A tyrosine on a helix of the target, a DUF86 domain-containing protein, lay where all three binding loops (CDRs) of a nanobody met. The nanobody was varied one mutation at a time, and each candidate was compared with the baseline, the best design up to that point. All structures, and every gain, loss or tie, were computational estimates rather than measurements.

Target sequence: MDVERVKDKLSELQVYIAELNEDLPDAEDEYLEERLKRRACERTFQLACEDVLDICNLIIAGKGLGLPKDNRDAIQKLVDNKIISKKLGDRLENMVGFRNLLVHRYGKVDDSKAYHYLSEEISDLYEFAEIIGKLTFKE

Starting nanobody sequence: EVQLVESGGGLVQPGGSLTLSCAASGFTSPISAMAWYRQAPGKKRELVAFILSFGLAYYMDSVKGRFTISRDNAKNSVYLQMNSLRAEDTAVYYCAAHAFGQRRESWGQGTLVTVSS

This is the structural model for those sequences.
Amino acid sequence: MDVERVKDKLSELQVYIAELNEDLPDAEDEYLEERLKRRACERTFQLACEDVLDICNLIIAGKGLGLPKDNRDAIQKLVDNKIISKKLGDRLENMVGFRNLLVHRYGKVDDSKAYHYLSEEISDLYEFAEIIGKLTFKE
Amino acid sequence: EVQLVESGGGLVQPGGSLTLSCAASGFTSPISAMAWYRQAPGKKRELVAFILSFGLAYYMDSVKGRFTISRDNAKNSVYLQMNSLRAEDTAVYYCAAHAFGQRRESWGQGTLVTVSS
């Protein structure tokens, strides 16, 4: 496992978690009214997702778990090898699906549902960062 | 019942120092992140620093080099050492924590820090 690259990505993910906390308004009404904040949250979330997937791939390569077929399979390999829980894995797969919706179906996004979803995904990002950090900073 | 209790706020002169403390209790799952936020009158709440259980910390740019966040995992406590305080650091400081399985952070009631001559 390339521990230094994982640490670098984890530090970067930490920055995106902080930015998402800053950009996501405290109230849904503010999120619905402020397009620039919505775009900032969407972009920061996309970048955070990319770091999560990059970390998954670095671990898979370093532990020889086999080349994943796609992003969902990358997450599932971490679940199958007990690096993350099934529950967290399922949430991260949903996260990737939502990221894909933002990229490909722009304008079809229900902003009210997106606000609540993003609020919950900060939790999943914290949990992922904690698990990976314990794995890499301890060793 | 989850509680976060801040302490250590007060009045201090510019250039002075304070240590904020926050004790978390009532959590039934491990705490993943602990954070300090602040809110000055008439301004938006902002993230000052957060720290994960293994020691990796984030700081907002304006406090880097002046503030240090630390935590005691055995006590579920987080600290903010604030040095070289400036008038713009005047705010109510809030402790927050996220635990595994929670969908949102839990918050304290805040402690006031006033930096004034």

Residues were numbered sequentially along each chain, not by an antibody scheme. The tyrosine, target Y126, initially touched binder A33, F50 and H98. The binder's CDR2 spanned target residues from Q14 and A18 to E130 and F137, while CDR3 ran along target E120, S123 and E127.

## Candidate 1: S53V

The binder was altered by S53V, and its predicted grip on the target loosened greatly. In CDR2, S53 had hydrogen-bonded to target E130 through both side chain and backbone. Valine gave no reliable pose, plausibly because it lacked the hydroxyl that suited this carboxylate.

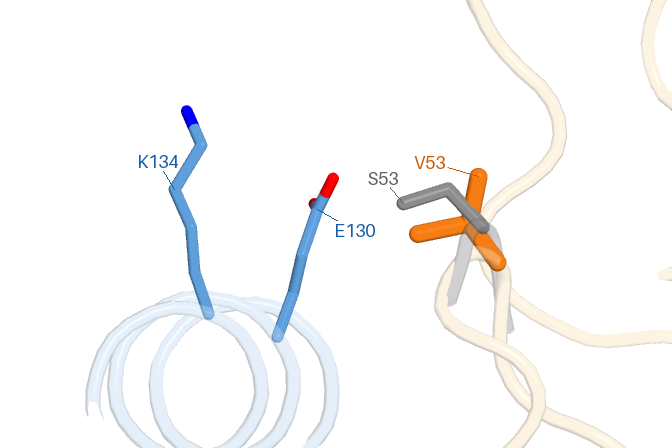
S53V beside target E130 and K134, with the old side chain in gray, the new one in orange and target residues in blue. Dashes in these pictures mark polar contacts in a single prediction; only those that persist from model to model count as bonds in the text.

## Candidate 2: F54Y

For the binder carrying F54Y, the modelled association was strongly disfavored relative to the baseline. The CDR2 phenylalanine had rested against target E130, G133 and F137, but the variant could not be placed with confidence. The added hydroxyl may have been hard to accommodate in this version of the interface.

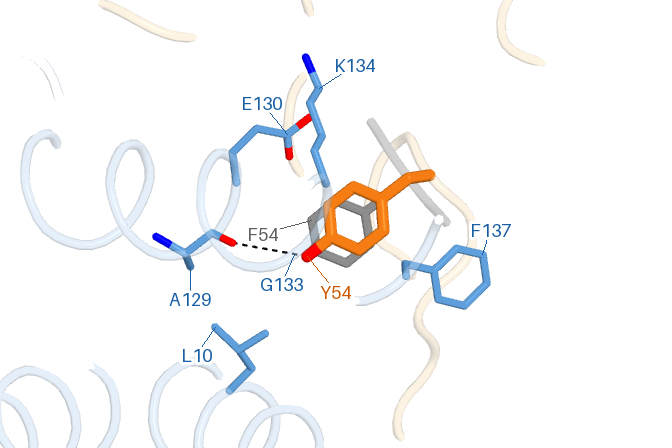
F54Y with target L10, A129, E130, G133, K134 and F137.

## Candidate 3: R104F

According to the prediction, R104F made the binder better at holding the target. Both residues at this CDR3 position only grazed target S123, so direct contact did not explain the gain. Elsewhere, binder L47 gained a backbone hydrogen bond to target E22 and binder Y58 reached target V15, while binder K44 lost a salt bridge to target E30. R104F was carried forward.

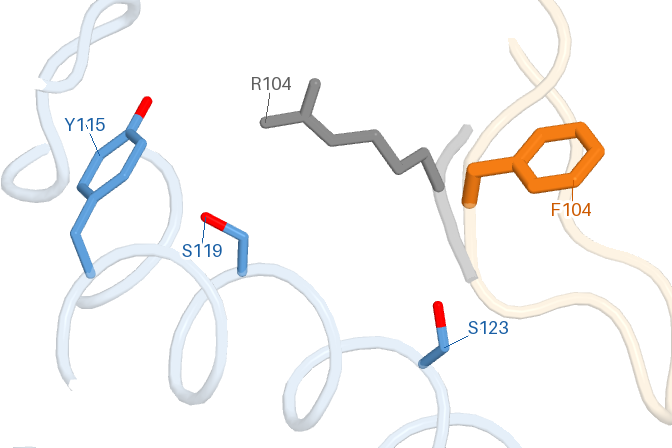
R104F near target Y115, S119 and S123.

## Candidate 4: G101Y

Introducing G101Y into CDR3 loosened the computed grip. Tyrosine kept the glycine's backbone hydrogen bond to target E127 but added no contact, and binder L47 and Y58 lost their recent gains. Glycine tolerates unusual backbone angles, a freedom that may have suited this loop.

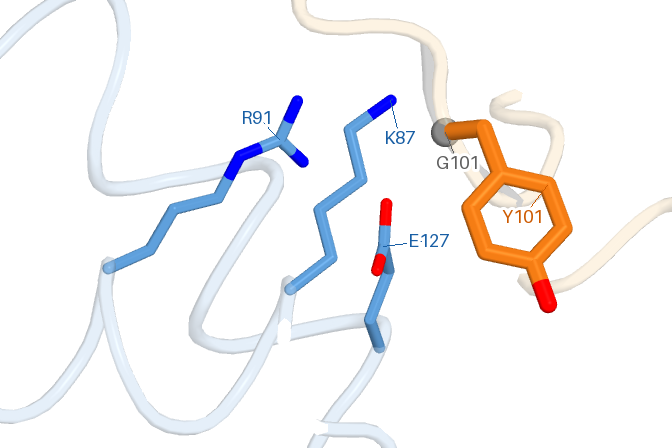
G101Y with target K87, R91 and E127.

## Candidate 5: E105G

With E105G, association was predicted to be less favorable than for the baseline. The CDR3 glutamate had brushed target N21 and Y126, whereas glycine brushed S123. Nearby, binder R103 exchanged a hydrogen bond to target E120 for one to S123. Added loop flexibility was a possible cause of the loss.

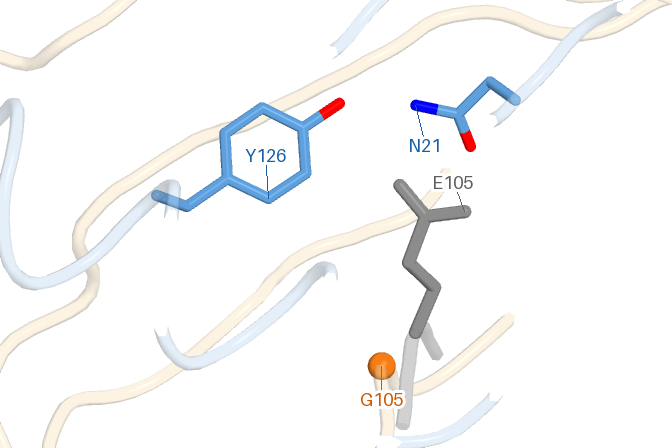
E105G beside target N21 and Y126.

## Candidate 6: S53Y

In the model, S53Y made the binder far worse at holding the target. No dependable pose remained to replace the serine's hydrogen bonds with target E130. Tyrosine offered a hydroxyl, but at the end of a long ring. Together with valine, it suggested that the position needed a side chain both small and polar.

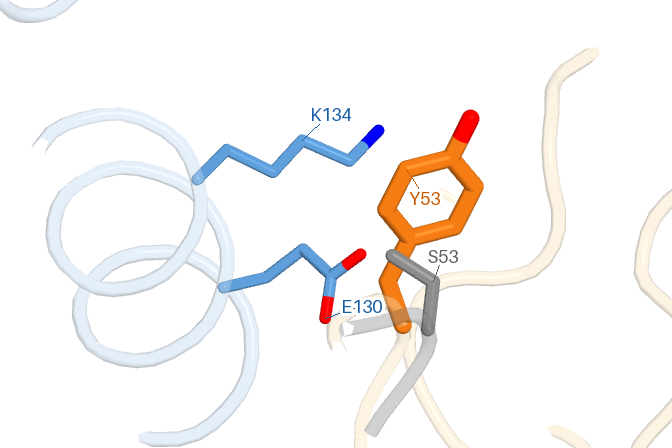
S53Y laid onto the earlier design's pose, with target E130 and K134.

## Candidate 7: H98N

The H98N mutation sharply weakened the predicted grip. In the baseline, this CDR3 histidine lay against target S123 and Y126, and with asparagine the binding geometry became uncertain. Asparagine can mimic some of histidine's hydrogen bonding, but it probably could not supply the ring's packing surface.

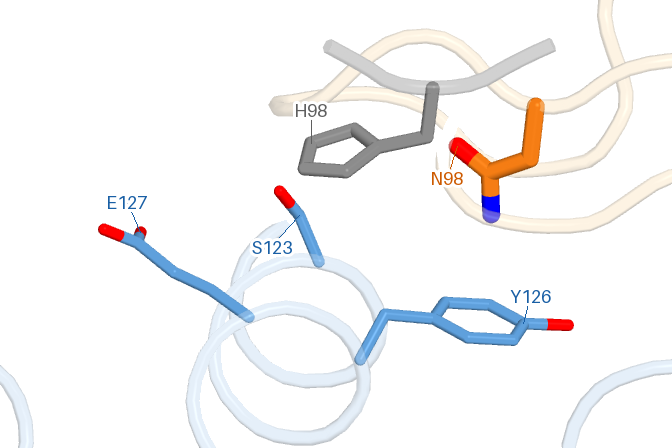
H98N with target S123, Y126 and E127.

## Candidate 8: F100P

For the F100P binder, computed association fell far below the baseline. F100 in CDR3 had covered target E127, E130 and I131, and the variant had no trustworthy pose. Proline both removed a broad nonpolar surface and constrained the backbone, and either change could have been responsible.

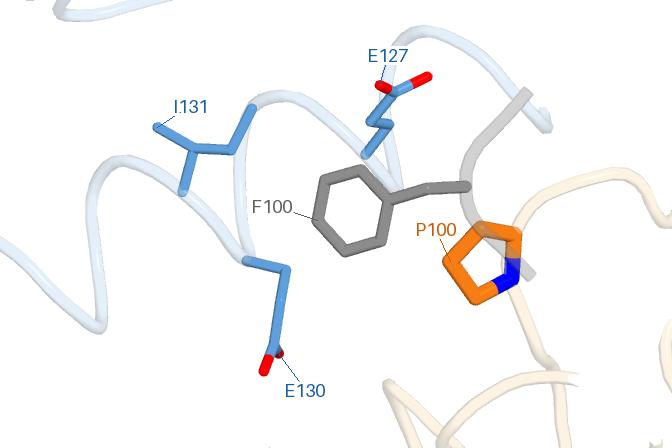
F100P next to target E127, E130 and I131.

## Candidate 9: L52I

L52I was predicted to make the binder much worse at holding the target. The CDR2 leucine had contacted target A129, while its isomer yielded no convincing complex. Because the two residues are alike in size and hydrophobicity, the result pointed to shape, perhaps isoleucine's branch close to the backbone.

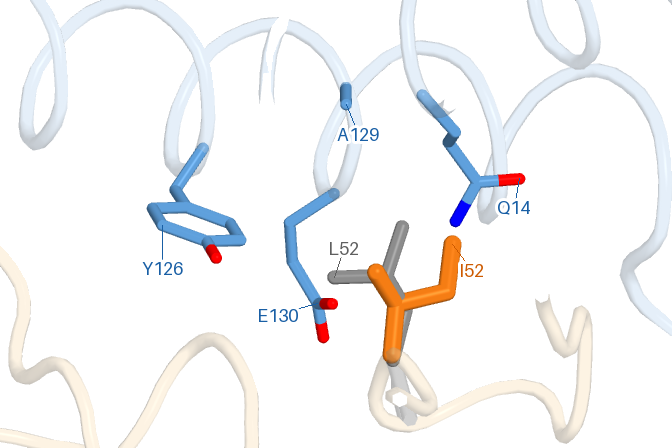
L52I among target Q14, Y126, A129 and E130.

## Candidate 10: L52N

The binder was altered by L52N, which greatly loosened its modelled grip. Again no pose could be trusted. A polar amide was probably a poor substitute for leucine against the methyl group of target A129.

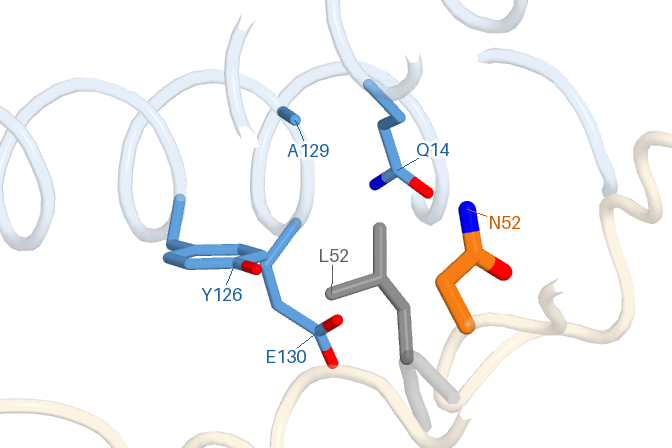
L52N with target Q14, Y126, A129 and E130.

## Candidate 11: H98F

With H98F, predicted association was heavily disfavored relative to the baseline. The histidine's packing against target S123 and Y126 gave way to an unresolved binding mode. Since asparagine had also fared badly, neither polarity nor a ring alone seemed sufficient, and histidine's compact combination of the two may have mattered.

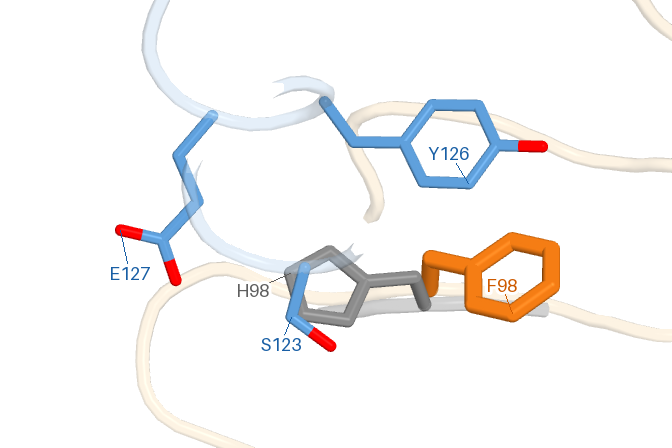
H98F laid onto the earlier design's pose, with target S123, Y126 and E127.

## Candidate 12: E105H

By the calculation, E105H left the binder far worse at holding the target. Histidine packed against target Y126, which glutamate had only skimmed. However, binder L52 lost its contact with target A129, and binder R103 lost its hydrogen bond to the backbone of target E120. The new contact may have come at the expense of fit elsewhere.

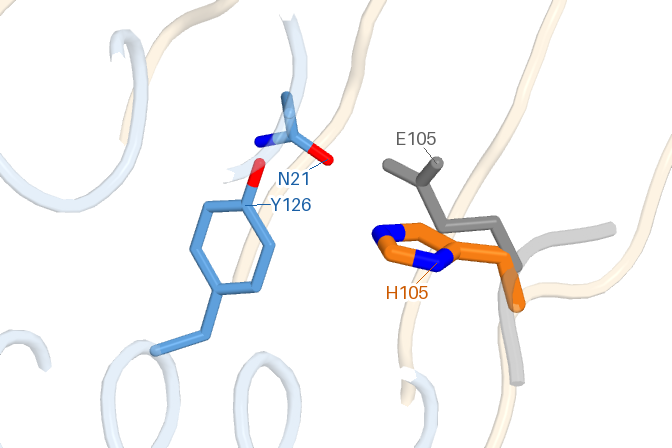
E105H beside target N21 and Y126.

## Candidate 13: I31Y

Placing I31Y in CDR1 loosened the expected grip severely. Isoleucine had made no persistent target contact, and the variant lacked a reliable pose, so contacts offered no explanation. An effect on the loop's own shape was possible.

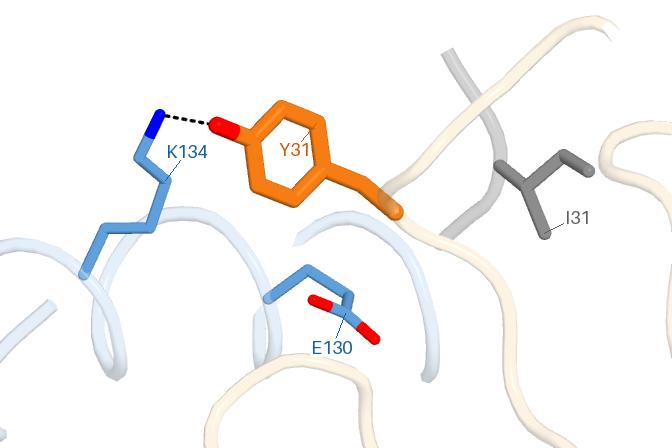
I31Y with target E130 and K134.

## Candidate 14: Y58N

For the binder carrying Y58N, modelled association was far less favorable than for the baseline. The CDR2 tyrosine had lain across target Q14, V15 and A18. Asparagine, which gave no well-defined complex, was presumably too small to cover that stretch of helix.

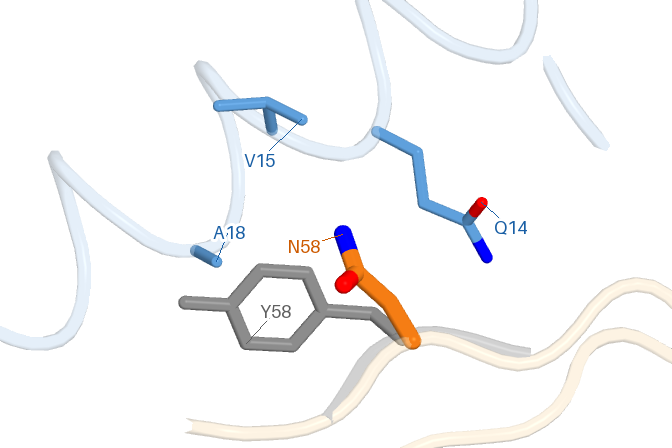
Y58N laid onto the earlier design's pose, with target Q14, V15 and A18.

## Candidate 15: F104N

According to the prediction, F104N made the binder much poorer at holding the target. Asparagine grazed target S123 just as phenylalanine had, although binder L47 lost its backbone hydrogen bond to target E22. Local contacts did not account for so large a loss. Phenylalanine's advantage over both arginine and asparagine hinted at a nonpolar role in supporting CDR3.

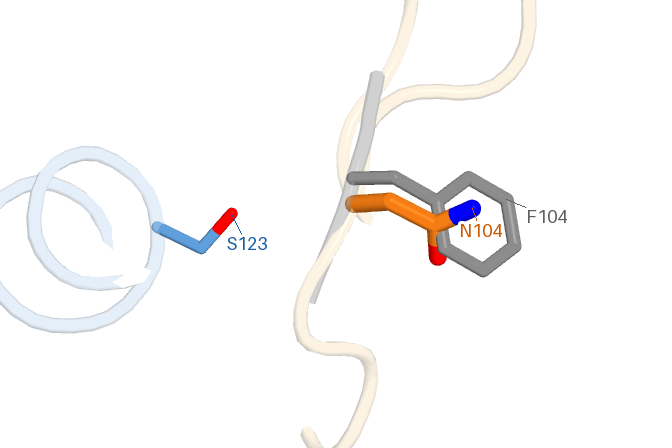
F104N near target S123.

## Candidate 16: E105P

The binder was altered by E105P, and its predicted grip tightened greatly. Glutamate's glancing contacts with target N21 and Y126 became an equally faint one with S123. Among other shifts, binder S32 met target Y126 and binder L47 met target N21, while binder R45 lost a salt bridge to target D26. Glycine and histidine had also removed the charge, yet scored as losses, so proline more likely helped by restraining the loop. E105P joined R104F in the baseline.

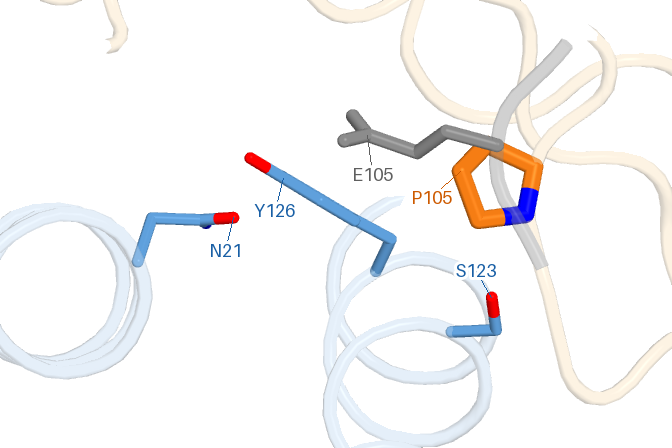
E105P with target N21, S123 and Y126.

## Candidate 17: L52F

With L52F, computed association was favored over the baseline. Leucine had packed only against target A129, whereas phenylalanine also reached Q14, Y126 and E130. Binder L56 and Q102 gained backbone hydrogen bonds to target Q14 and S123, respectively, though binder H98 and G101 each lost a hydrogen bond. The flat ring apparently filled a space between helices that neither isoleucine nor asparagine could. L52F was kept.

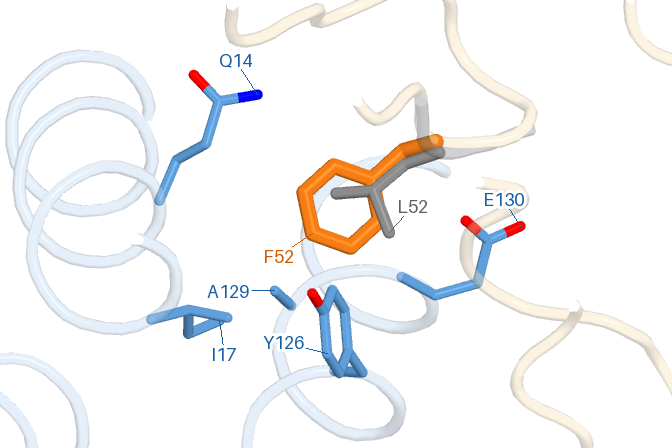
L52F among target Q14, I17, Y126, A129 and E130.

## Candidate 18: F54Y

On this baseline, F54Y was predicted to leave the binder about as good at holding the target. Tyrosine retained the packing against target A129, E130, G133 and F137, added K134, and hydrogen-bonded to the backbone of A129. Binder F52 and L56 each lost an interaction with target Q14, perhaps offsetting those gains. The mutation was not kept. Its earlier penalty had evidently depended on context, although no single intervening mutation could be credited with lifting it.

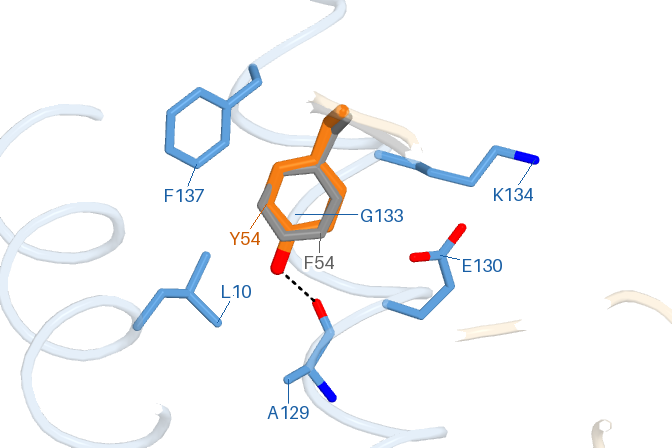
F54Y with target L10, A129, E130, G133, K134 and F137.

## The resulting design

The best design carried L52F/R104F/E105P. It had a confidently modelled interface and was predicted to bind far better than the starting nanobody.

Final sequence: EVQLVESGGGLVQPGGSLTLSCAASGFTSPISAMAWYRQAPGKKRELVAFIFSFGLAYYMDSVKGRFTISRDNAKNSVYLQMNSLRAEDTAVYYCAAHAFGQRFPSWGQGTLVTVSS

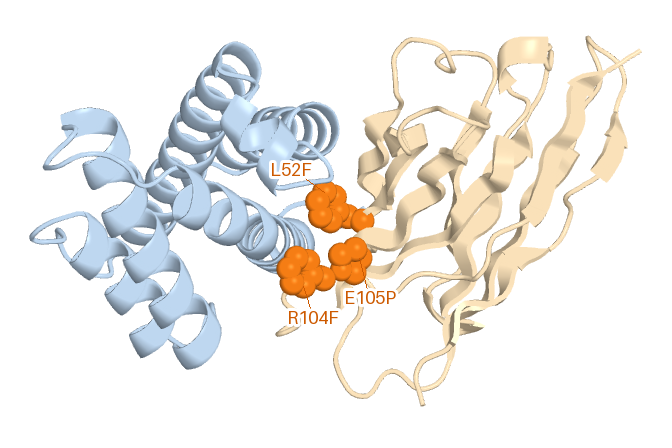
The whole final complex, with the target in pale blue, the binder in pale orange and the side chains that differ from the start as orange spheres.

The predictions favored a binder that laid aromatic side chains along the target's helices. Binder F50, F52 and H98 gathered around target Y126, binder Y58 covered target Q14 and A18, binder F54 met target G133 and F137, and binder F100 met target E127 and I131. Amid these rings, target E130 was best served by a small hydrogen-bond donor, serine, at binder position 53. In CDR3, phenylalanine at 104 and proline at 105 were preferred, probably in part for shaping the loop, although F104 also packed against target S119 and E120 in the final model.

On the binder, the predictions disfavored larger residues at 31, 53 and 101, isoleucine or asparagine at 52, loss of the aromatic rings at 58, 100 and 104, either replacement of H98, and glycine or histidine at 105. Tyrosine at 54 was at best neutral, even when it made more contacts than phenylalanine.